Client: The target is a LuxR family two component transcriptional regulator from Betaproteobacteria: MEATVLIADDHPLFREAMRLVVSSALGEGSEIVECESLDAALDAVRRNPAIELAMIDINMPGMDGLAGLARLRQQAPTLPVIVVSADERHSTVEAAMSVGASGFIPKSFSRDSMTEAVNAVLGGDIYLPPSLADRDTGVPGSSPEQLQDLASRLALLTKQERCVLDYIVGGKSNKVVAIELNIAESTVKAHVSAILRKLKVSSRTQAVIKVGALLRM

The starting nanobody, numbered sequentially, is: QVQLQESGGGLVQAGGSLRLTCALSERSSIIYTVGWFRQPPGKEREFVASLRNRDGSTHYTDSVKGRFTISRDNAENTLYLQMNSLKTEDTAVYYCAAGILPSGTRPELWWYWGQGTQVTVSS

Predicted starting complex, target first:
């Protein structure tokens, strides 16, 4: 598989560690673009539309906390972004997710945990540290209040997100959806990630189950 | 991607009848309801009638009950609106629509829309 990943962090040893994570997740066919500042990351994204994932440290030059993340999201709204940070506080994680991050990796994570997060985000899921991940019991029978809340969140989907949700509820793979909509598979993955955030679920399987429950009412 | 195309609009005298047709071009895994809305001149789009996908049950706005009938041909994937005893206040652009939620009167919960067909009822 050929994938291009941006790694943006101003610490060379940590960038080396993240390169190993990317290699473990994607194998030897992957290309890595490294940056040391927000301005360099923004420029790389502009110059290289093949970038399919960005791993961004919020504590590098130019980031100004989460304001830099917001700038990157505005410039490349279909690019999934994993925030990598030494700051593991719940408030920081929640703020990054509200800006539109597709994942959050504490710098304290093991290589295996970081690899898991990269694979989840590249598959279109949202990754949260276990300390913040509320485990859904998986019970599909929802209360009328929960279904009303889901219905309200479904109203927030863009036109493209609605099309993508329709296909994935119908059991279509990201590759099939990309072909059917005549868009890049990376764009489908970005839409899936946005859908999951808006529906407040962590996986496409969860989304399919909850939407299916709504349709059976 | 789901596309909806209306036909059958036109000019008709008060008391007359028209039958609107809506062709749905693709199946959808998330559509709960199909139906019709209309937009009278200078007014907001308003609900007319709906048909629930699961069991075919129908719902009508009060002003059209007894005069309009919604129906569906599943084999042709086609939705119909039979409009009888037409009044000048029925003049509007009529839209075929598909929604994903129970209770179909709020337009923001209807995700797929046709282009509209003009119905003009003359006195």

Consultant: All structures and binding outcomes here are computed predictions, not measurements.

Client: How does Y32R+W111P in the nanobody fare?

Consultant: Predicted affinity is lower. Binder Y32 lies against target L215 and M217, and W111 against target L154, L157, R162 and L165. The candidate cannot be placed reliably, but losing two aromatic rings probably removes useful nonpolar contact.

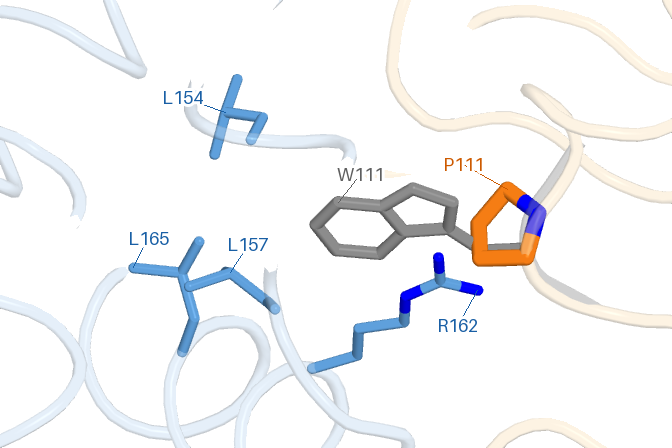
W111P is overlaid on the earlier pose near target L154, L157, R162 and L165, with the old side chain gray, the new orange and target residues blue. Throughout, dashed lines are the polar contacts of just the one model drawn; the text counts only contacts that most of the models share.

Client: What about R52Q+R54M+Y112R?

Consultant: It comes out far behind in the prediction. Binder R52 hydrogen-bonds to the backbone of target M217, Y112 bonds to target D166, and R54 only grazes the surface. The new binding arrangement is uncertain, so disruption of those bonds is only a possibility.

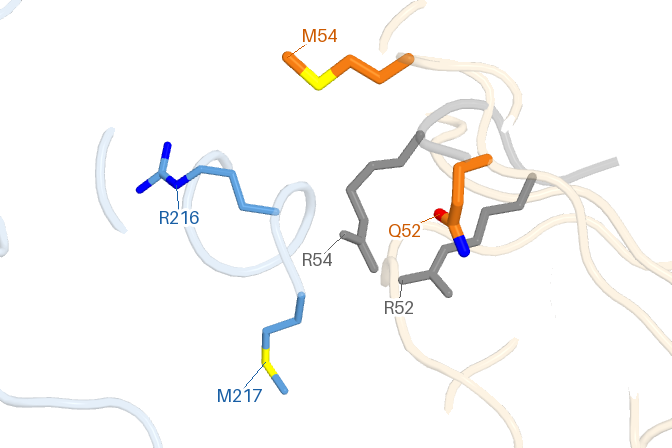
R54M and R52Q are shown with target R216 and M217.

Client: And S28G+Y32E+W110D?

Consultant: Predicted affinity is much lower. Binder S28 hydrogen-bonds to target D166, while W110 brushes target R162. No dependable pose emerges, but glycine lacks serine's hydroxyl, and E32 would bring charge to the nonpolar patch Y32 covers.

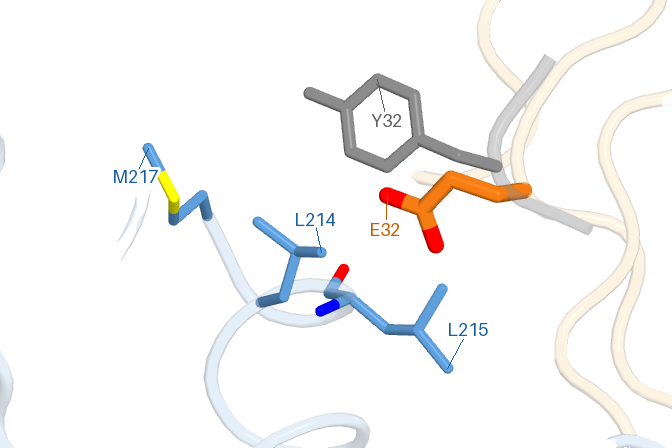
Y32E is overlaid on the earlier pose near target L214, L215 and M217.

Client: What does S28N+R52L do?

Consultant: This candidate falls far behind in the prediction. It changes the binder's hydrogen-bonding partners for target D166 and the M217 backbone. Its own contacts are unresolved, though asparagine reaches differently from serine, and leucine's side chain cannot hydrogen-bond.

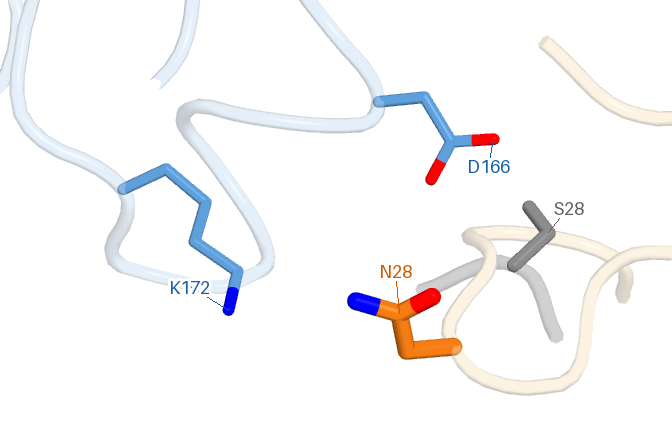
S28N is overlaid on the earlier pose near target D166 and K172.

Client: How about Y32V+I100P+L101V?

Consultant: Predicted affinity is much higher, and this becomes the working design. V32 keeps target L215 but leaves M217, P100 keeps target L154, and V101 keeps target A151 but leaves L214. Binder I30 trades target V169 for L165 and V211, and binder P102 picks up M217. Binder Q1 loses its bond to target Y167, and W111 its contact with L165. Smaller nonpolar residues may let the loops settle better against the helices, though no single replacement can be credited.

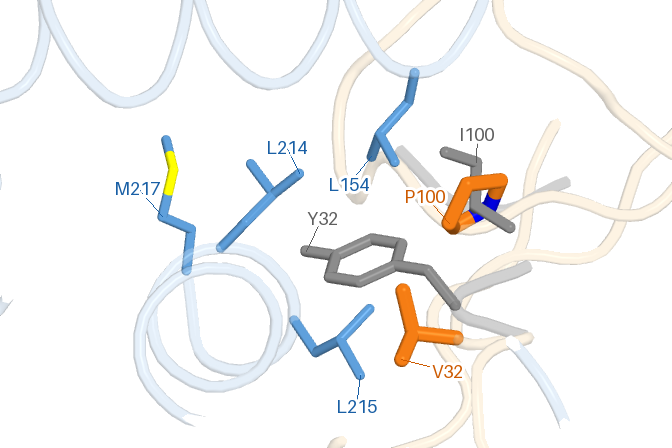
Y32V and I100P are shown with target L154, L214, L215 and M217.

Client: From there, what does I30L+R52S give?

Consultant: Much lower predicted affinity. Binder I30 nestles among target L165, D166, V211 and L215, and R52 bonds to the backbone of target R216 and M217. The candidate's placement is unclear; leucine's branching may fit poorly, and serine is probably too short for those bonds.

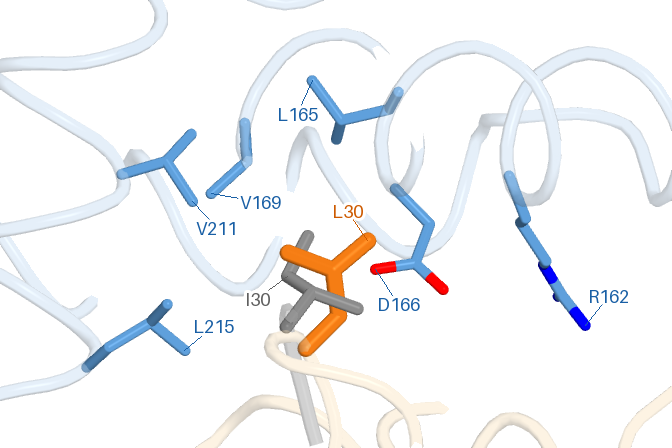
I30L is shown with target R162, L165, D166, V169, V211 and L215.

Client: And S29R+I30V?

Consultant: The prediction puts it far behind. Binder S29 touches target V169 and bonds through its backbone to D166. Without a trustworthy pose, I can only suggest that arginine crowds this spot or valine underfills the space I30 occupies.

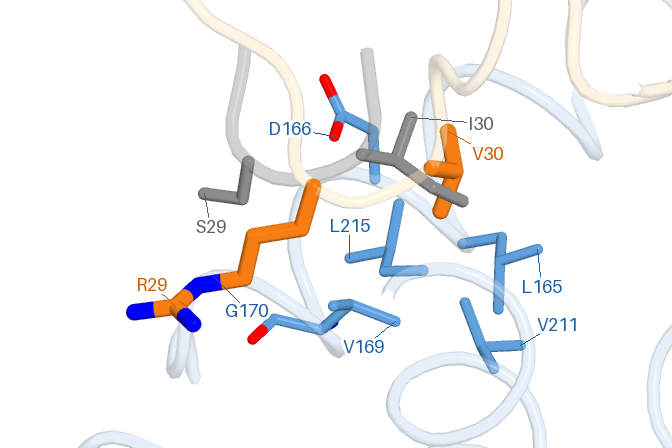
I30V and S29R are shown with target L165, D166, V169, G170, V211 and L215.

Client: What happens with P102V+W110I?

Consultant: Predicted affinity drops sharply. V102 loses proline's contact with target M217, while I110, like tryptophan, only skims target R162. Binder I30 also loses target V211, and V101 loses target A151. Proline's rigidity may help hold CDR3 in shape.

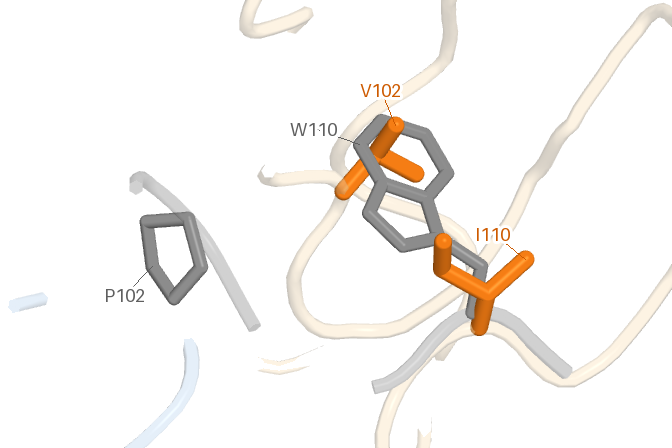
P102V and W110I are shown with the old binder overlaid on the new pose and no target residue close enough to draw.

Client: How does S29Y+I30L compare?

Consultant: It lands far behind in the prediction. Y29 keeps serine's contacts and adds target G170, but L30 retains only target L165 and D166, losing V211 and L215. Binder R54 gains contact with target R216, and W111 a bond to the target's L154 backbone. The lost nonpolar packing may outweigh these additions.

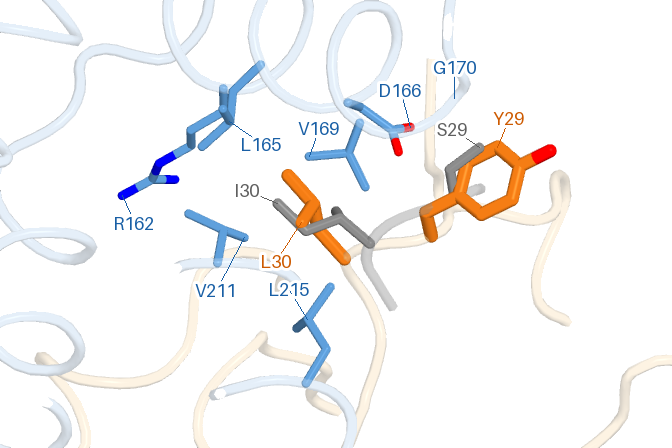
I30L and S29Y are shown with target residues including L165, D166, G170, V211 and L215.

Client: What about R106F+Y112H?

Consultant: Affinity is predicted to be much lower. Binder R106 hardly reaches target S152, whereas Y112 bonds to target D166. Histidine may substitute poorly for the larger ring, but the new contacts are too uncertain to explain the result.

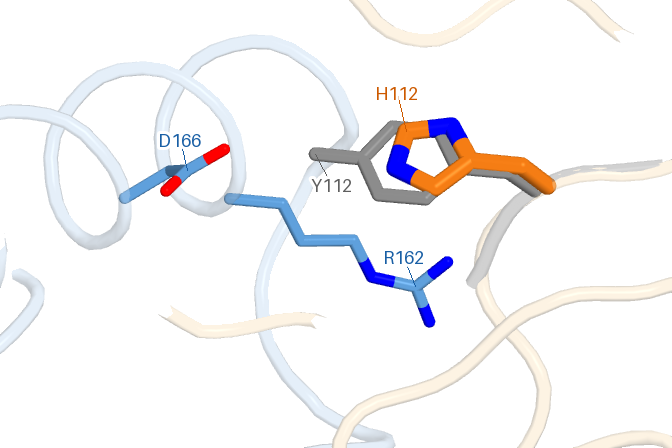
Y112H is shown with target R162 and D166.

Client: And I30M+R54Y?

Consultant: That comes out far behind in the prediction. M30 exchanges target L165 for V169, and Y54 loses arginine's faint touch on target R216. Binder S29 loses both V169 and its backbone bond to D166, suggesting that the longer methionine displaces its neighbour.

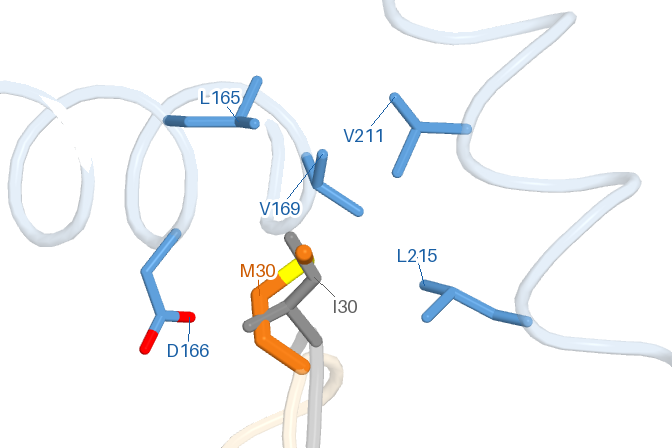
I30M is shown with target L165, D166, V169, V211 and L215.

Client: What comes of S28R+W111F?

Consultant: Much lower predicted affinity. Binder S28 bonds to target D166, and W111 covers target L154, L157 and R162. The candidate has no reliable placement. Arginine may be too bulky despite its complementary charge, and phenylalanine may cover too little.

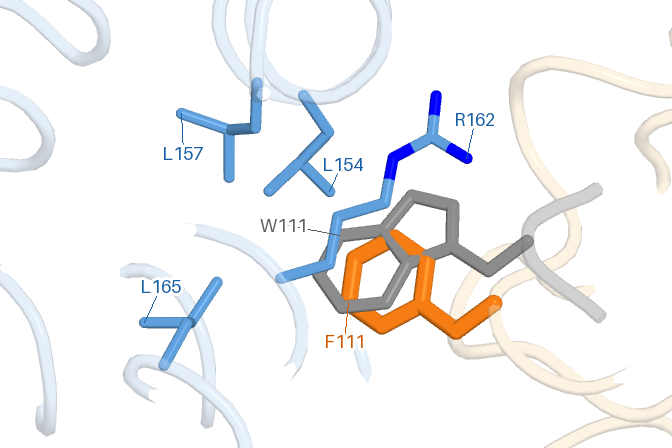
W111F is shown with target L154, L157, R162 and L165.

Client: How does N53T+R106G do?

Consultant: It comes out ahead in the prediction and becomes the working design. Neither new residue holds a steady contact; previously, N53 has none and R106 just grazes target S152. Binder Q1 and E26 now bond to target Y167, I30 shifts from target L165 and V211 to V169, and V101 leaves target A151. The benefit looks indirect, perhaps through loop positioning.

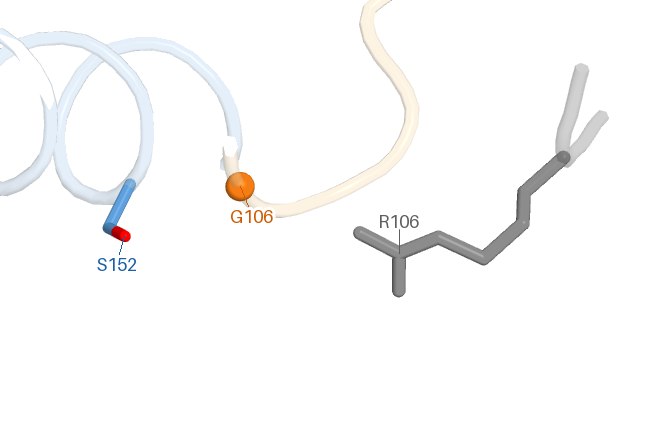
R106G is shown near target S152, with the old binder overlaid on the new pose.

Client: And S29N+G104A?

Consultant: Predicted affinity is about the same, so the working design stays. N29 adds bonds to target D166 but loses serine's bond to the G170 backbone, and binder position 104 still makes no lasting contact. Binder I30 returns from V169 to L165 and V211, and R52 bonds to target R216, but both bonds to target Y167 disappear. Gains and losses may cancel.

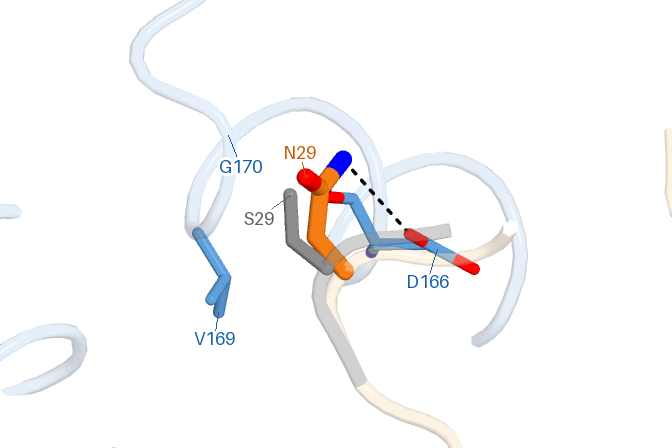
S29N is shown with target D166, V169 and G170.

Client: What about P107Y+Y112F?

Consultant: Predicted affinity is higher, and both replacements join the working design. Where P107 touches target A151 and S152, Y107 lies against L147 and Q148. F112 gives up tyrosine's bond to target D166 and has no steady contact, while binder I30 gains a backbone bond to D166 and loses target L215. Binder T105 and R54 now meet target L147 and R216, respectively. Extending along the helix may help, and the hydroxyl at 112 appears dispensable in this combination.

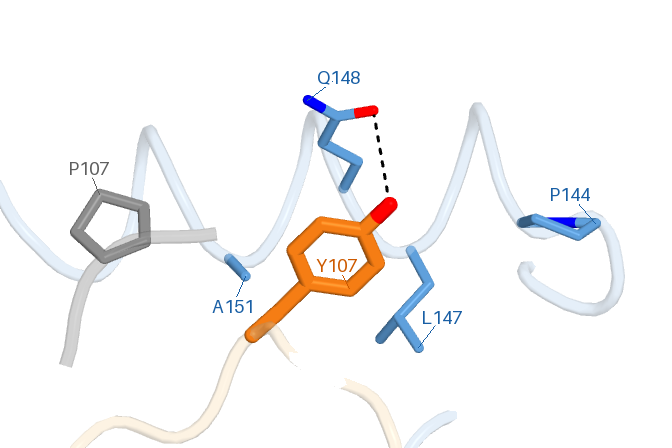
P107Y is shown near target P144, L147, Q148 and A151, with the old binder overlaid on the new pose.

Client: And S29N+I30V+G104A?

Consultant: It comes out behind in the prediction. N29 again adds bonds to target D166, but V30 loses the backbone bond there, and A104 only brushes target M217. Binder P100 gains target L154, and P102 and T105 gain M217, yet T105 leaves target L147 and both bonds to Y167 vanish. Those losses may matter more than the gains.

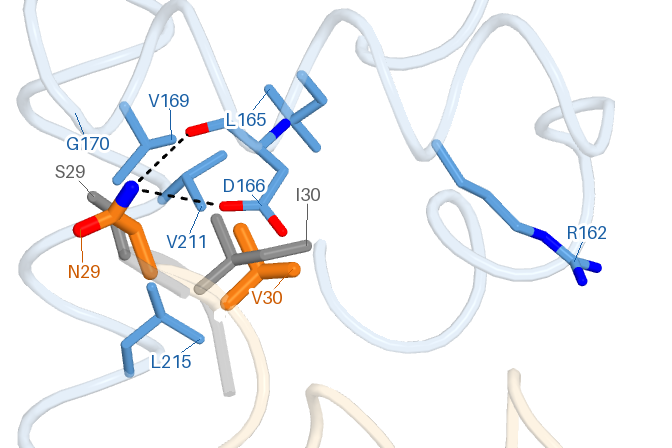
S29N and I30V are shown with target residues including D166, V169 and G170.

Client: Which design is best overall?

Consultant: The one carrying Y32V+N53T+I100P+L101V+R106G+P107Y+Y112F. Its predicted affinity is much higher than the starting nanobody's, and its interface is modelled with confidence: QVQLQESGGGLVQAGGSLRLTCALSERSSIIVTVGWFRQPPGKEREFVASLRTRDGSTHYTDSVKGRFTISRDNAENTLYLQMNSLKTEDTAVYYCAAGPVPSGTGYELWWFWGQGTQVTVSS

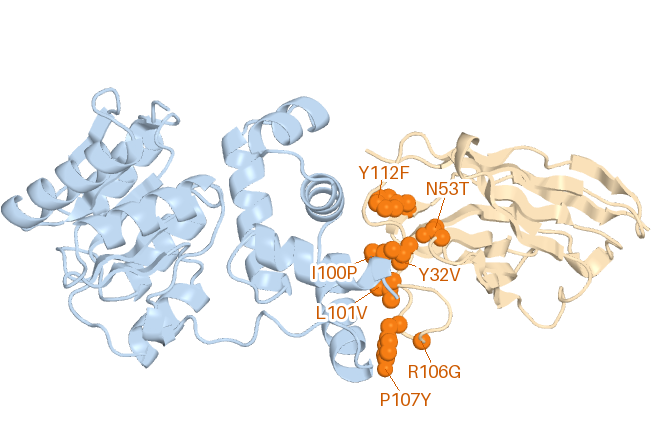
The whole complex shows the target in pale blue and the binder in pale orange, with side chains changed from the start as orange spheres.

Client: What does this target want from a binder?

Consultant: The predictions favor a polar anchor flanked by nonpolar packing. In CDR1, the small S28 and the backbones of S29 and I30 hydrogen-bond to target D166, while binder Q1 and E26 bond to target Y167. Branched I30 and V32 cover target V169 and L215, and R54 in CDR2 reaches the target's R216 backbone.

In CDR3, they favor the large W111 ring against target L154, L157 and R162, aliphatic V101 and L109 around target A151, and T105 with aromatic Y107 at target L147.

They disfavor candidates that replace binder S28, I30, R52 or W111, or put charge at binder position 32, although each such replacement comes with others, so individual blame is uncertain. Extra contacts alone do not ensure higher predicted affinity, especially when existing ones are lost.